The surface that this binder covered was largely helical, with exposed aromatic side chains and a proline set among charged and polar groups. It belonged to RNA polymerase subunit sigma-70 from a Flavobacteriales bacterium, and the binder was a minibinder of 63 residues. All structures and effects on binding described here were computed, and none was tested by experiment.

Target sequence: MKSEEIIWVEQIVSGGTDAEKAFQALSVKYGPRMYTQIFRIVQNEAIAKDVLQNVFIKIWKNLSSYKRESSLYTWMYRIAHNEALTMLASESKRKHLPIDNSIIQIIPGNQALDSLEGEQVYQLLREAIDSLPEKQAIVFELKYFENQKYGEIAQLTGTSEGALKASYHIAKQKITTFLKAKLNH

Starting binder sequence: SKFELMREELFDYIESTKASFDEVYAKGKKVYRKYLGPGPINWGIFDPLMDDVAEKYMQVRWQ

Backbone model:
């Protein structure tokens, strides 16, 4: 984490007279990058702008919970990704999310899944993803929702392709187990 | 550098049109392929490019 980011985090967490100025500086630095990542998910400028506003509100409220176990950007990116998926799930245009039949086919013979509306499917999938460790959730979201190749994900996350393939495999197994348990058939 | 040429072309597009970010993002992929050829997008190059482009877009469109 860069020295200016450390200072901003400390100022925001302390809540002193510099907190709002530090937050504005953080927002200016990371806003464009987070916006493009949100836009890749929601594929709509107005929705992406609304999501970005919600993301910065959550960052402001929760920065004191940042444990510095990952980079500041990685921590904020996870918030942005979660908010984008939440917003997409709440919209009536579920068709913008690329739900691959491969998730549905992971639970063969489950006719209850076939009868669910798209919003219900996204909600169940959201709950399953929320149950995953952070690294597994990130790789699943990037692979499943953004259809990125492992080489591309490796460059984005700084993680080897082998580790990413293993994490994605584990994530799919856990999501399958969660969905089977939730549907109880 | 090719990166700078792509960035300048997209900045000019933003300043010379009323394109939405939807259109700017699509243009970004076309410009990327113009300079770096057909094939899968290298996100290690494209993401930093579009980060700069989004910053410019916000400055011009979002006040």
């Amino acid at each position: 984490m860069k020295s200016e980011e450390i200072i901003w985090v400390e100022q925001i967490v302390s809540g002193g007279t510099d907190a709002e100025k530090a937050f504005q500086a953080l927002s200016v630095k990371y806003g464009p990058r987070m916006y493009t990542q949100i836009f890749r998910i929601v594929q709509n400028e107005a929705i992406a702008k609304d999501v970005l506003q919600n993301v910065f509100i959550k960052i402001w409220k929760n920065l004191s919970s940042y444990k510095r176990e990952s980079s500041l950007y990685t921590w904020m990116y996870r918030i942005a990704h979660n908010e984008a998926l939440t917003m997409l799930a709440s919209e009536s245009k579920r068709k913008h999310l690329p739900i691959d039949n491969s998730i549905i086919q992971i639970i063969p013979g489950n006719q209850a899944l076939d009868s669910l509306e798209g919003e219900q499917v996204y909600q169940l999938l959201r709950e399953a993803i929320d149950s995953l460790p952070e690294k597994q959730a990130i790789v699943f979201e990037l692979k499943y929702f953004e259809n990125q190749k492992y080489g591309e994900i490796a460059q984005l996350t700084g993680t080897s392709e082998g580790a990413l393939k293993a994490s994605y495999h584990i994530a799919k197994q856990k999501i399958t187990t969660f969905l089977k348990a939730k549907l109880n058939h | 550098s090719k990166f700078e040429l792509m960035r300048e072309e997209l900045f000019d597009y933003i300043e010379s049109t009323k394109a939405s970010f939807d259109e700017v993002y699509a243009k970004g992929k076309k410009v990327y392929r113009k300079y770096l050829g057909p094939g899968p997008i290298n996100w290690g190059i494209f993401d930093p490019l579009m980060d700069d482009v989004a910053e410019k877009y916000m400055q011009v469109r979002w006040q």

At the start, the binder's second helix laid Phe21, Asp22 and Tyr25 against target Phe39. Its third helix ran past target Arg40, Thr36 and Pro32, and Trp62, near the chain's end, rested on target Tyr35, Lys49 and Leu52. Each candidate carried mutations in the binder and was compared with the reference, the best design up to that point.

The first candidate combined p.Met50Gly and p.Asp51Glu. In the third helix, Met50 had grazed target Thr36, while Asp51 had hydrogen-bonded to that threonine and leaned on target Arg33. Binding was predicted to be far looser than for the reference, and no reliable pose emerged. Glycine may have weakened the helix, or the longer glutamate may have overshot the threonine.

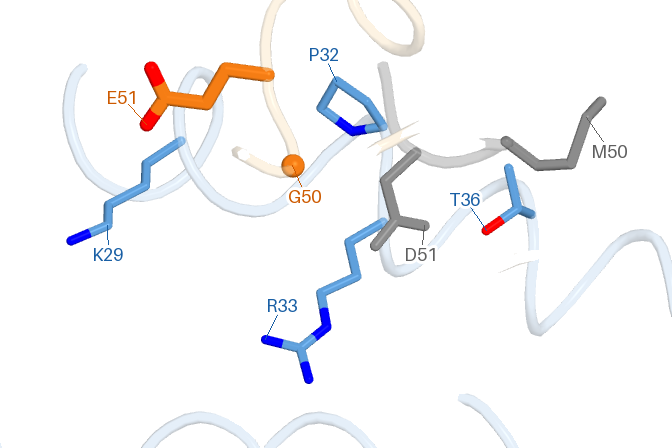
Mutations p.Met50Gly and p.Asp51Glu overlaid on the earlier pose, with old side chains in gray, new ones in orange, and target Lys29, Pro32, Arg33 and Thr36 in blue. Throughout, dashed lines are the polar contacts of just the one model drawn; the text follows the consensus of the predictions, so the two can differ.

Next, p.Ser20His was paired with p.Met50Ser. Ser20, in a loop, had only brushed target Glu45, as Met50 had Thr36. The estimated affinity fell far below that of the reference, with no dependable placement of the binder. Such light contacts hardly explained the loss, although both candidates lacking Met50 hinted that it might support the fold.

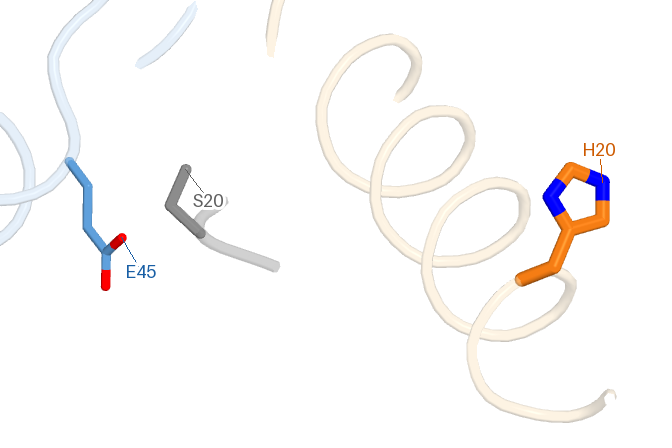
Mutation p.Ser20His overlaid on the earlier pose beside target Glu45.

Mutations p.Phe21Asn and p.Glu55Thr altered both contacting helices. Phe21 had nestled against target Tyr35, Phe39 and Glu45, and Glu55 had lain on target Pro32. The predicted outcome was a large loss of binding, and the pose was uncertain. A small amide would be a poor substitute for a ring among aromatic neighbors, but threonine, which suits helices badly, could also have contributed.

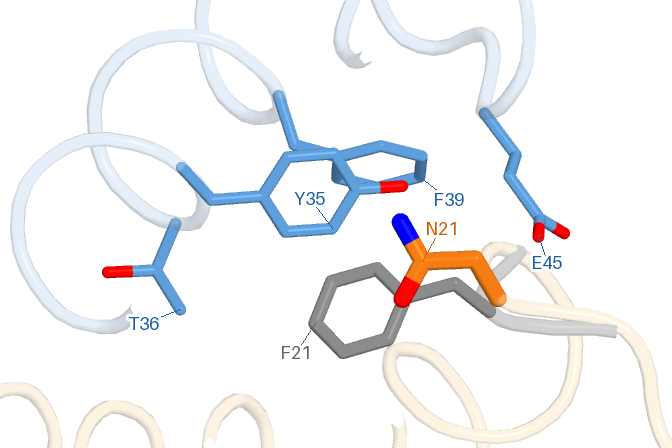
Mutation p.Phe21Asn overlaid on the earlier pose among target Tyr35, Thr36, Phe39 and Glu45.

Another candidate joined p.Asp51Asn to p.Ala54Tyr. Asp51 had met target Arg33 and Thr36, and Ala54, one turn along, had sat against target Pro32. The model pointed to much looser binding and gave no trustworthy pose. A tyrosine ring may not have fitted where a methyl group had been, though this pair alone could not establish that.

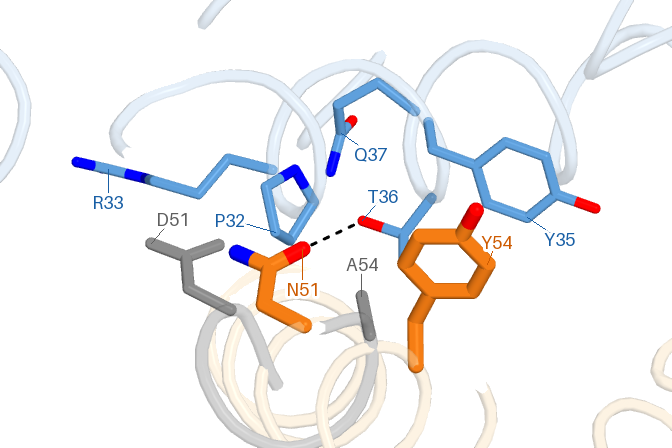
Mutations p.Asp51Asn and p.Ala54Tyr near target Pro32, Arg33, Tyr35, Thr36 and Gln37.

On its own, p.Glu55Asp shortened the acidic side chain that lay on target Pro32. Affinity was estimated to be lower than that of the reference. Aspartate still touched the proline, so the contacts offered no clear explanation. Its weaker preference for helices was one possible cause.

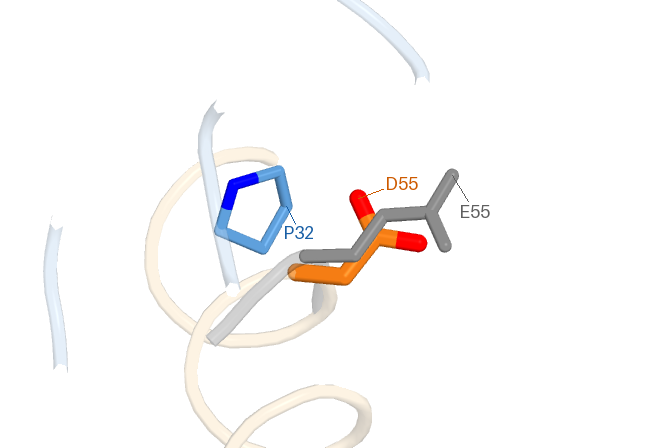
Mutation p.Glu55Asp beside target Pro32.

The same position changed again when p.Glu55Leu accompanied p.Ile41Arg. Glu55 had covered target Pro32, and Ile41, in the loop before the third helix, had barely reached target Glu152. The result was a predicted loss of binding, without a reliable pose. Leucine favors helices, so helix preference could not explain every result at position 55; the glutamate's combination of length and charge may have mattered, or the new arginine may have been responsible here.

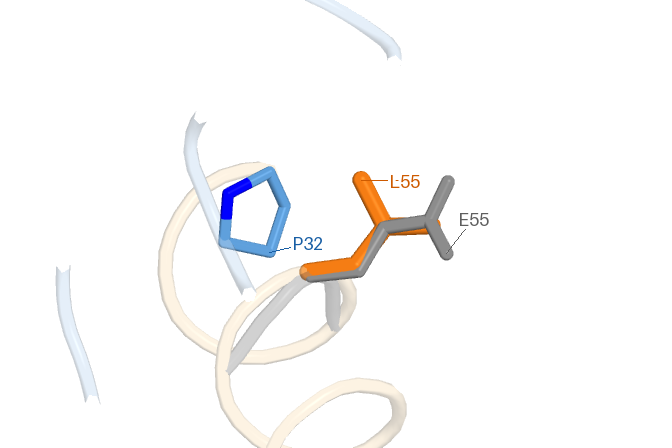
Mutation p.Glu55Leu overlaid on the earlier pose at target Pro32.

Mutation p.Asp51Asn was then made alone, at the aspartate that touched target Arg33 and hydrogen-bonded to Thr36. This candidate was predicted to bind more tightly and became the reference. Asparagine kept both contacts, perhaps because a neutral amide can hold a hydrogen bond at a lower cost of shedding water than a carboxylate. The result also implicated Tyr54 in the earlier pair.

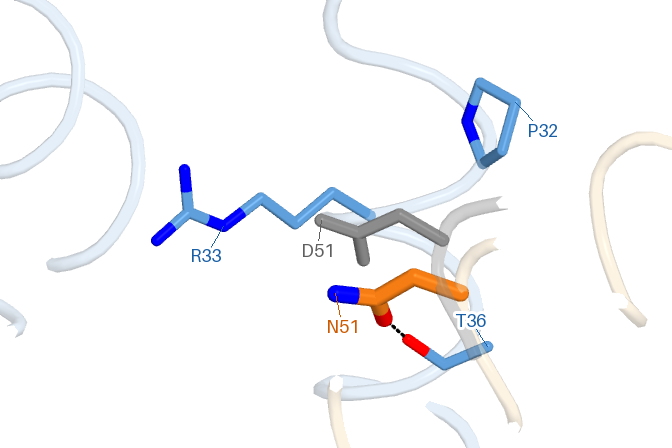
Mutation p.Asp51Asn with target Pro32, Arg33 and Thr36.

With Asn51 in place, p.Ile41Trp enlarged a loop residue that had no consistent contact with the target. The estimated affinity dropped below that of the reference. The tryptophan only skimmed target Asn101 and Gln105, which suggested that the large ring had found no surface to settle on in this design.

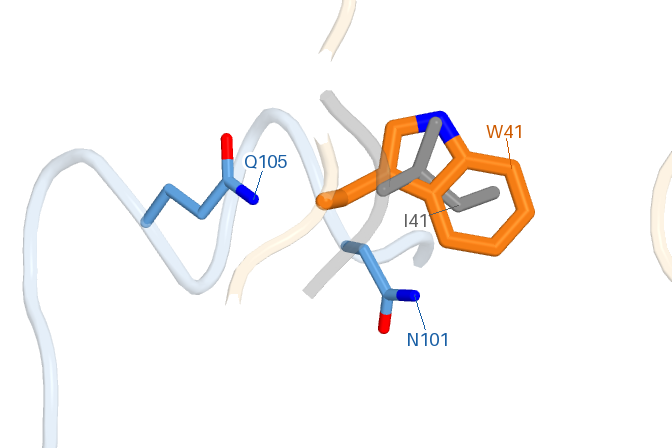
Mutation p.Ile41Trp near target Asn101 and Gln105, with the old binder overlaid on the new pose.

The next candidate carried p.Ser20Glu and p.Ala54Met. Ser20 had lain at the edge of target Glu45, and Ala54 directly on target Pro32. A large loss of binding was predicted, and no pose could be trusted. Glutamate may have repelled Glu45, and methionine, like tyrosine before it, may have crowded the proline, but the two effects could not be separated.

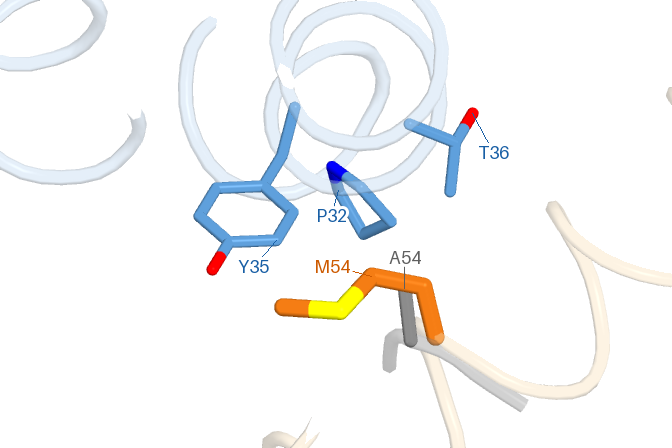
Mutation p.Ala54Met near target Pro32, Tyr35 and Thr36.

Mutations p.Asp22Glu and p.Gly28Ala both fell in the second helix. Asp22 had touched target Phe39 and hydrogen-bonded to the backbone of Glu45, despite their like charges, whereas Gly28 had no lasting target contact. Binding was modeled as tighter, and both mutations entered the reference. Glu22 kept the hydrogen bond and added packing against target Asn44 and Glu45, while binder Met50 settled onto Thr36. Ala28 stayed clear of the target but may have steadied the helix, so either mutation could have helped.

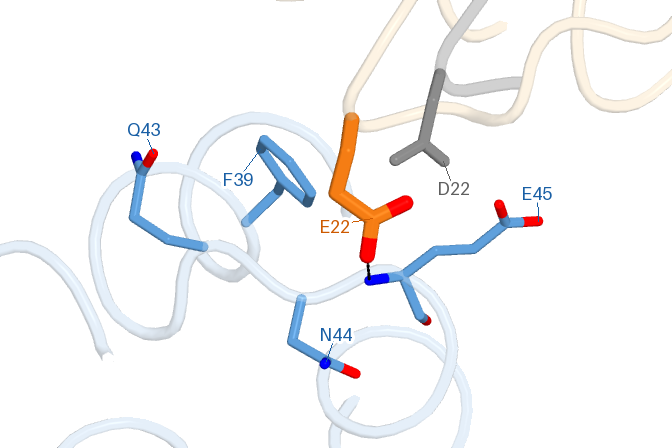
Mutation p.Asp22Glu with target Phe39, Gln43, Asn44 and Glu45.

Then p.Lys18Asp was combined with p.Glu22Asp. Lys18, in a loop, had made no regular contact, while Glu22 had reached target Phe39, Asn44 and Glu45. Affinity was estimated to be far lower than that of the reference. Asp22 gave up the added packing, and Asp18 remained out of contact. Shorter reach plausibly played a part, as might the charge reversal at position 18 in a binder facing target Glu45.

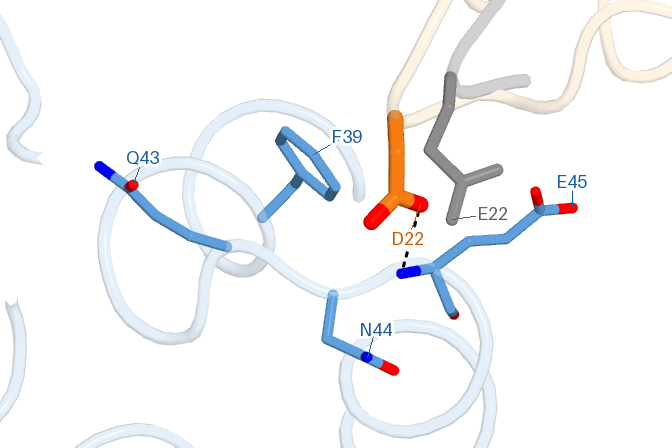
Mutation p.Glu22Asp with target Phe39, Gln43, Asn44 and Glu45.

A further candidate paired p.Ile41Trp with p.Asp47Thr. Ile41 still lacked a steady partner, and Asp47, in the third helix, had formed a salt bridge with target Arg40. The predicted outcome was a gain in binding, and this pair was carried into the reference. Thr47 lay against target Phe145 and hydrogen-bonded to its backbone, and Trp41 rested on target Glu117. Binder Trp43 gained target Tyr144 and Phe145, and the binder's own Arg33 formed a salt bridge with Glu117, although Met50 lost its packing on Thr36.

Since Trp41 alone had been unfavorable in an earlier reference, the smaller charge and different shape at position 47 may have let this aromatic region close against the binder. Thr47 was never tried alone, however, so the gain belonged to the pair.

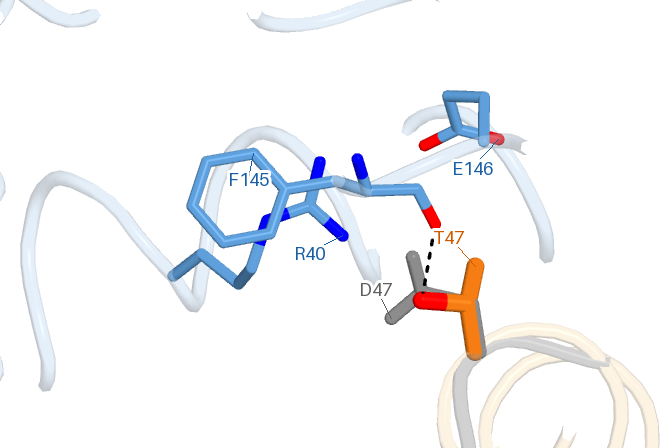
Mutation p.Asp47Thr near target Arg40, Phe145 and Glu146, with the old binder overlaid on the new pose.

Mutation p.Asn51Asp restored the original charge where asparagine had touched target Arg33 and hydrogen-bonded to Thr36. The model indicated looser binding than for the reference. Aspartate formed a salt bridge with target Arg33, and binder Tyr25 gained packing on Arg40. However, Thr36 lost its hydrogen bonds to position 51 and to the Met50 backbone, and the bridge from binder Arg33 to target Glu117 disappeared. The new ion pair apparently did not repay those losses.

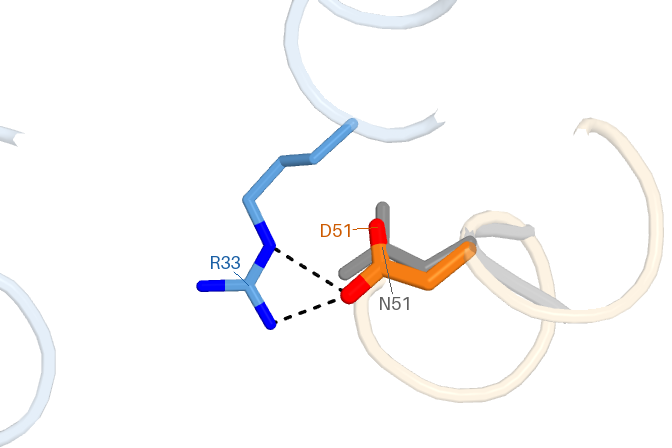
Mutation p.Asn51Asp beside target Arg33, with the old binder overlaid on the new pose.

Mutations p.Ser20Ala and p.Lys29Arg followed. Ser20 had brushed target Glu45, and binder Lys29, in the second helix, had grazed target Gly118 and Glu119. The estimated affinity was far below that of the reference, with no dependable pose. These faint contacts did not account for it. Every replacement of Ser20 had fared badly, always alongside another mutation, so the serine may have helped to cap the start of the second helix.

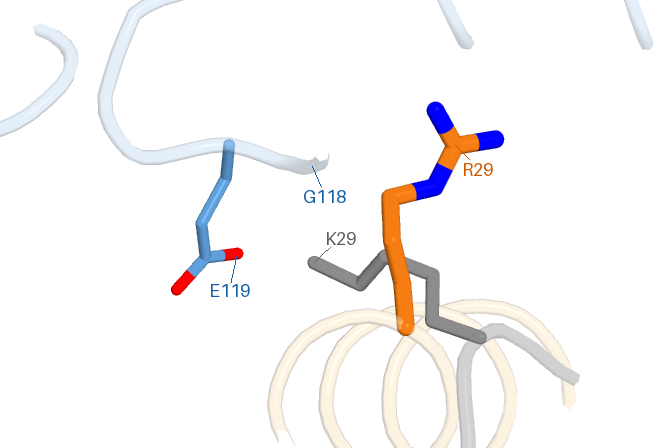
Mutation p.Lys29Arg overlaid on the earlier pose near target Gly118 and Glu119.

Mutation p.Pro40Ala changed a loop proline that had lightly touched target Asp114. The prediction was no real change in binding, and the reference was retained. Alanine sat more closely against Asp114, but this peripheral contact seemed to add little.

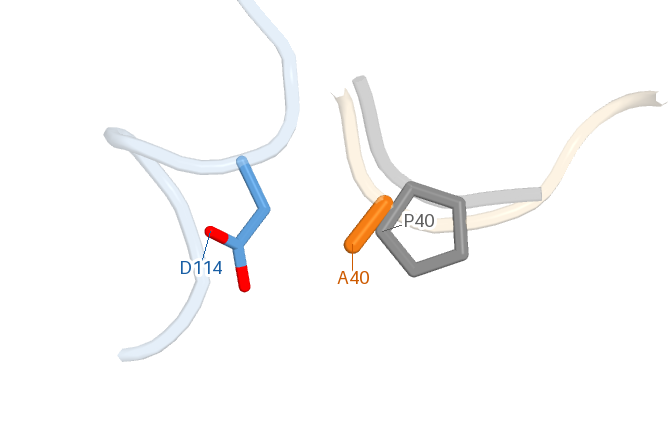
Mutation p.Pro40Ala beside target Asp114.

Mutations p.Trp43Asp and p.Tyr57Glu replaced two rings in the third helix. Trp43 had lain against target Arg40, Tyr144 and Phe145, and Tyr57 had both touched and hydrogen-bonded to target Glu45. Binding was predicted to be far looser, and the binder had no reliable placement. Losing the broad tryptophan surface and setting an acid opposite Glu45 were both plausible causes.

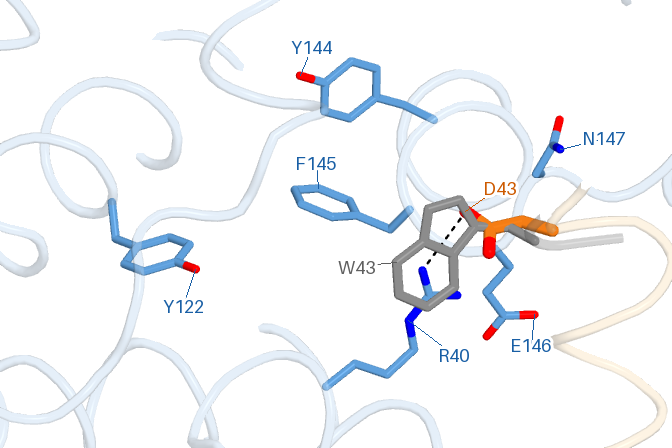
Mutation p.Trp43Asp among target Arg40, Tyr122, Tyr144, Phe145, Glu146 and Asn147.

The best design overall therefore carried p.Asp22Glu, p.Gly28Ala, p.Ile41Trp, p.Asp47Thr and p.Asp51Asn. It was predicted to bind far better than the starting design, and its interface was modeled with confidence.

Final binder sequence: SKFELMREELFDYIESTKASFEEVYAKAKKVYRKYLGPGPWNWGIFTPLMNDVAEKYMQVRWQ

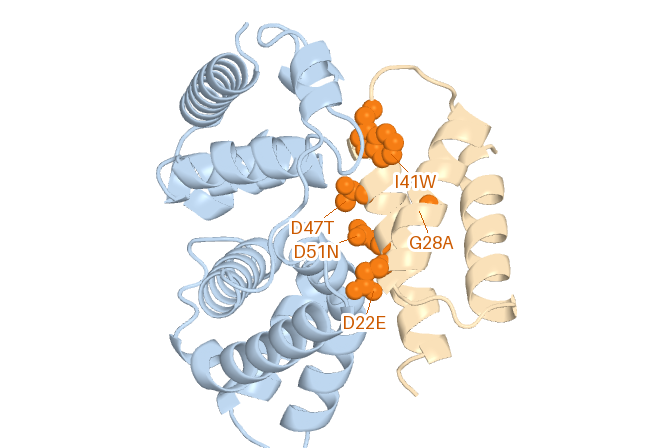
The whole final complex, with the target in pale blue, the binder in pale orange and the side chains that differ from the start as orange spheres.

Taken together, the predictions favored aromatic binder residues over the target's exposed rings: Phe21 and Tyr25 at Phe39, Trp43 at Tyr144 and Phe145, and Trp62 at Tyr35. Target Glu45 was met by Tyr57 and, through its backbone, by Phe21 and Glu22. Target Pro32 was best served by a small Ala54 with Glu55 and Met58 nearby. The clearest single preference was for neutral asparagine over aspartate at binder position 51, opposite Thr36. Thr47 and Trp41 were favored together, with binder Arg33 pairing with target Glu117.

The predictions argued against shortening Glu55 and, less directly because the mutations came in pairs, against bulk at position 54, small polar or acidic replacements for the interface rings, and changes to Ser20 or Met50. They also gave no reason to chase salt bridges for their own sake, since the favored design did without those to target Arg33 and Arg40.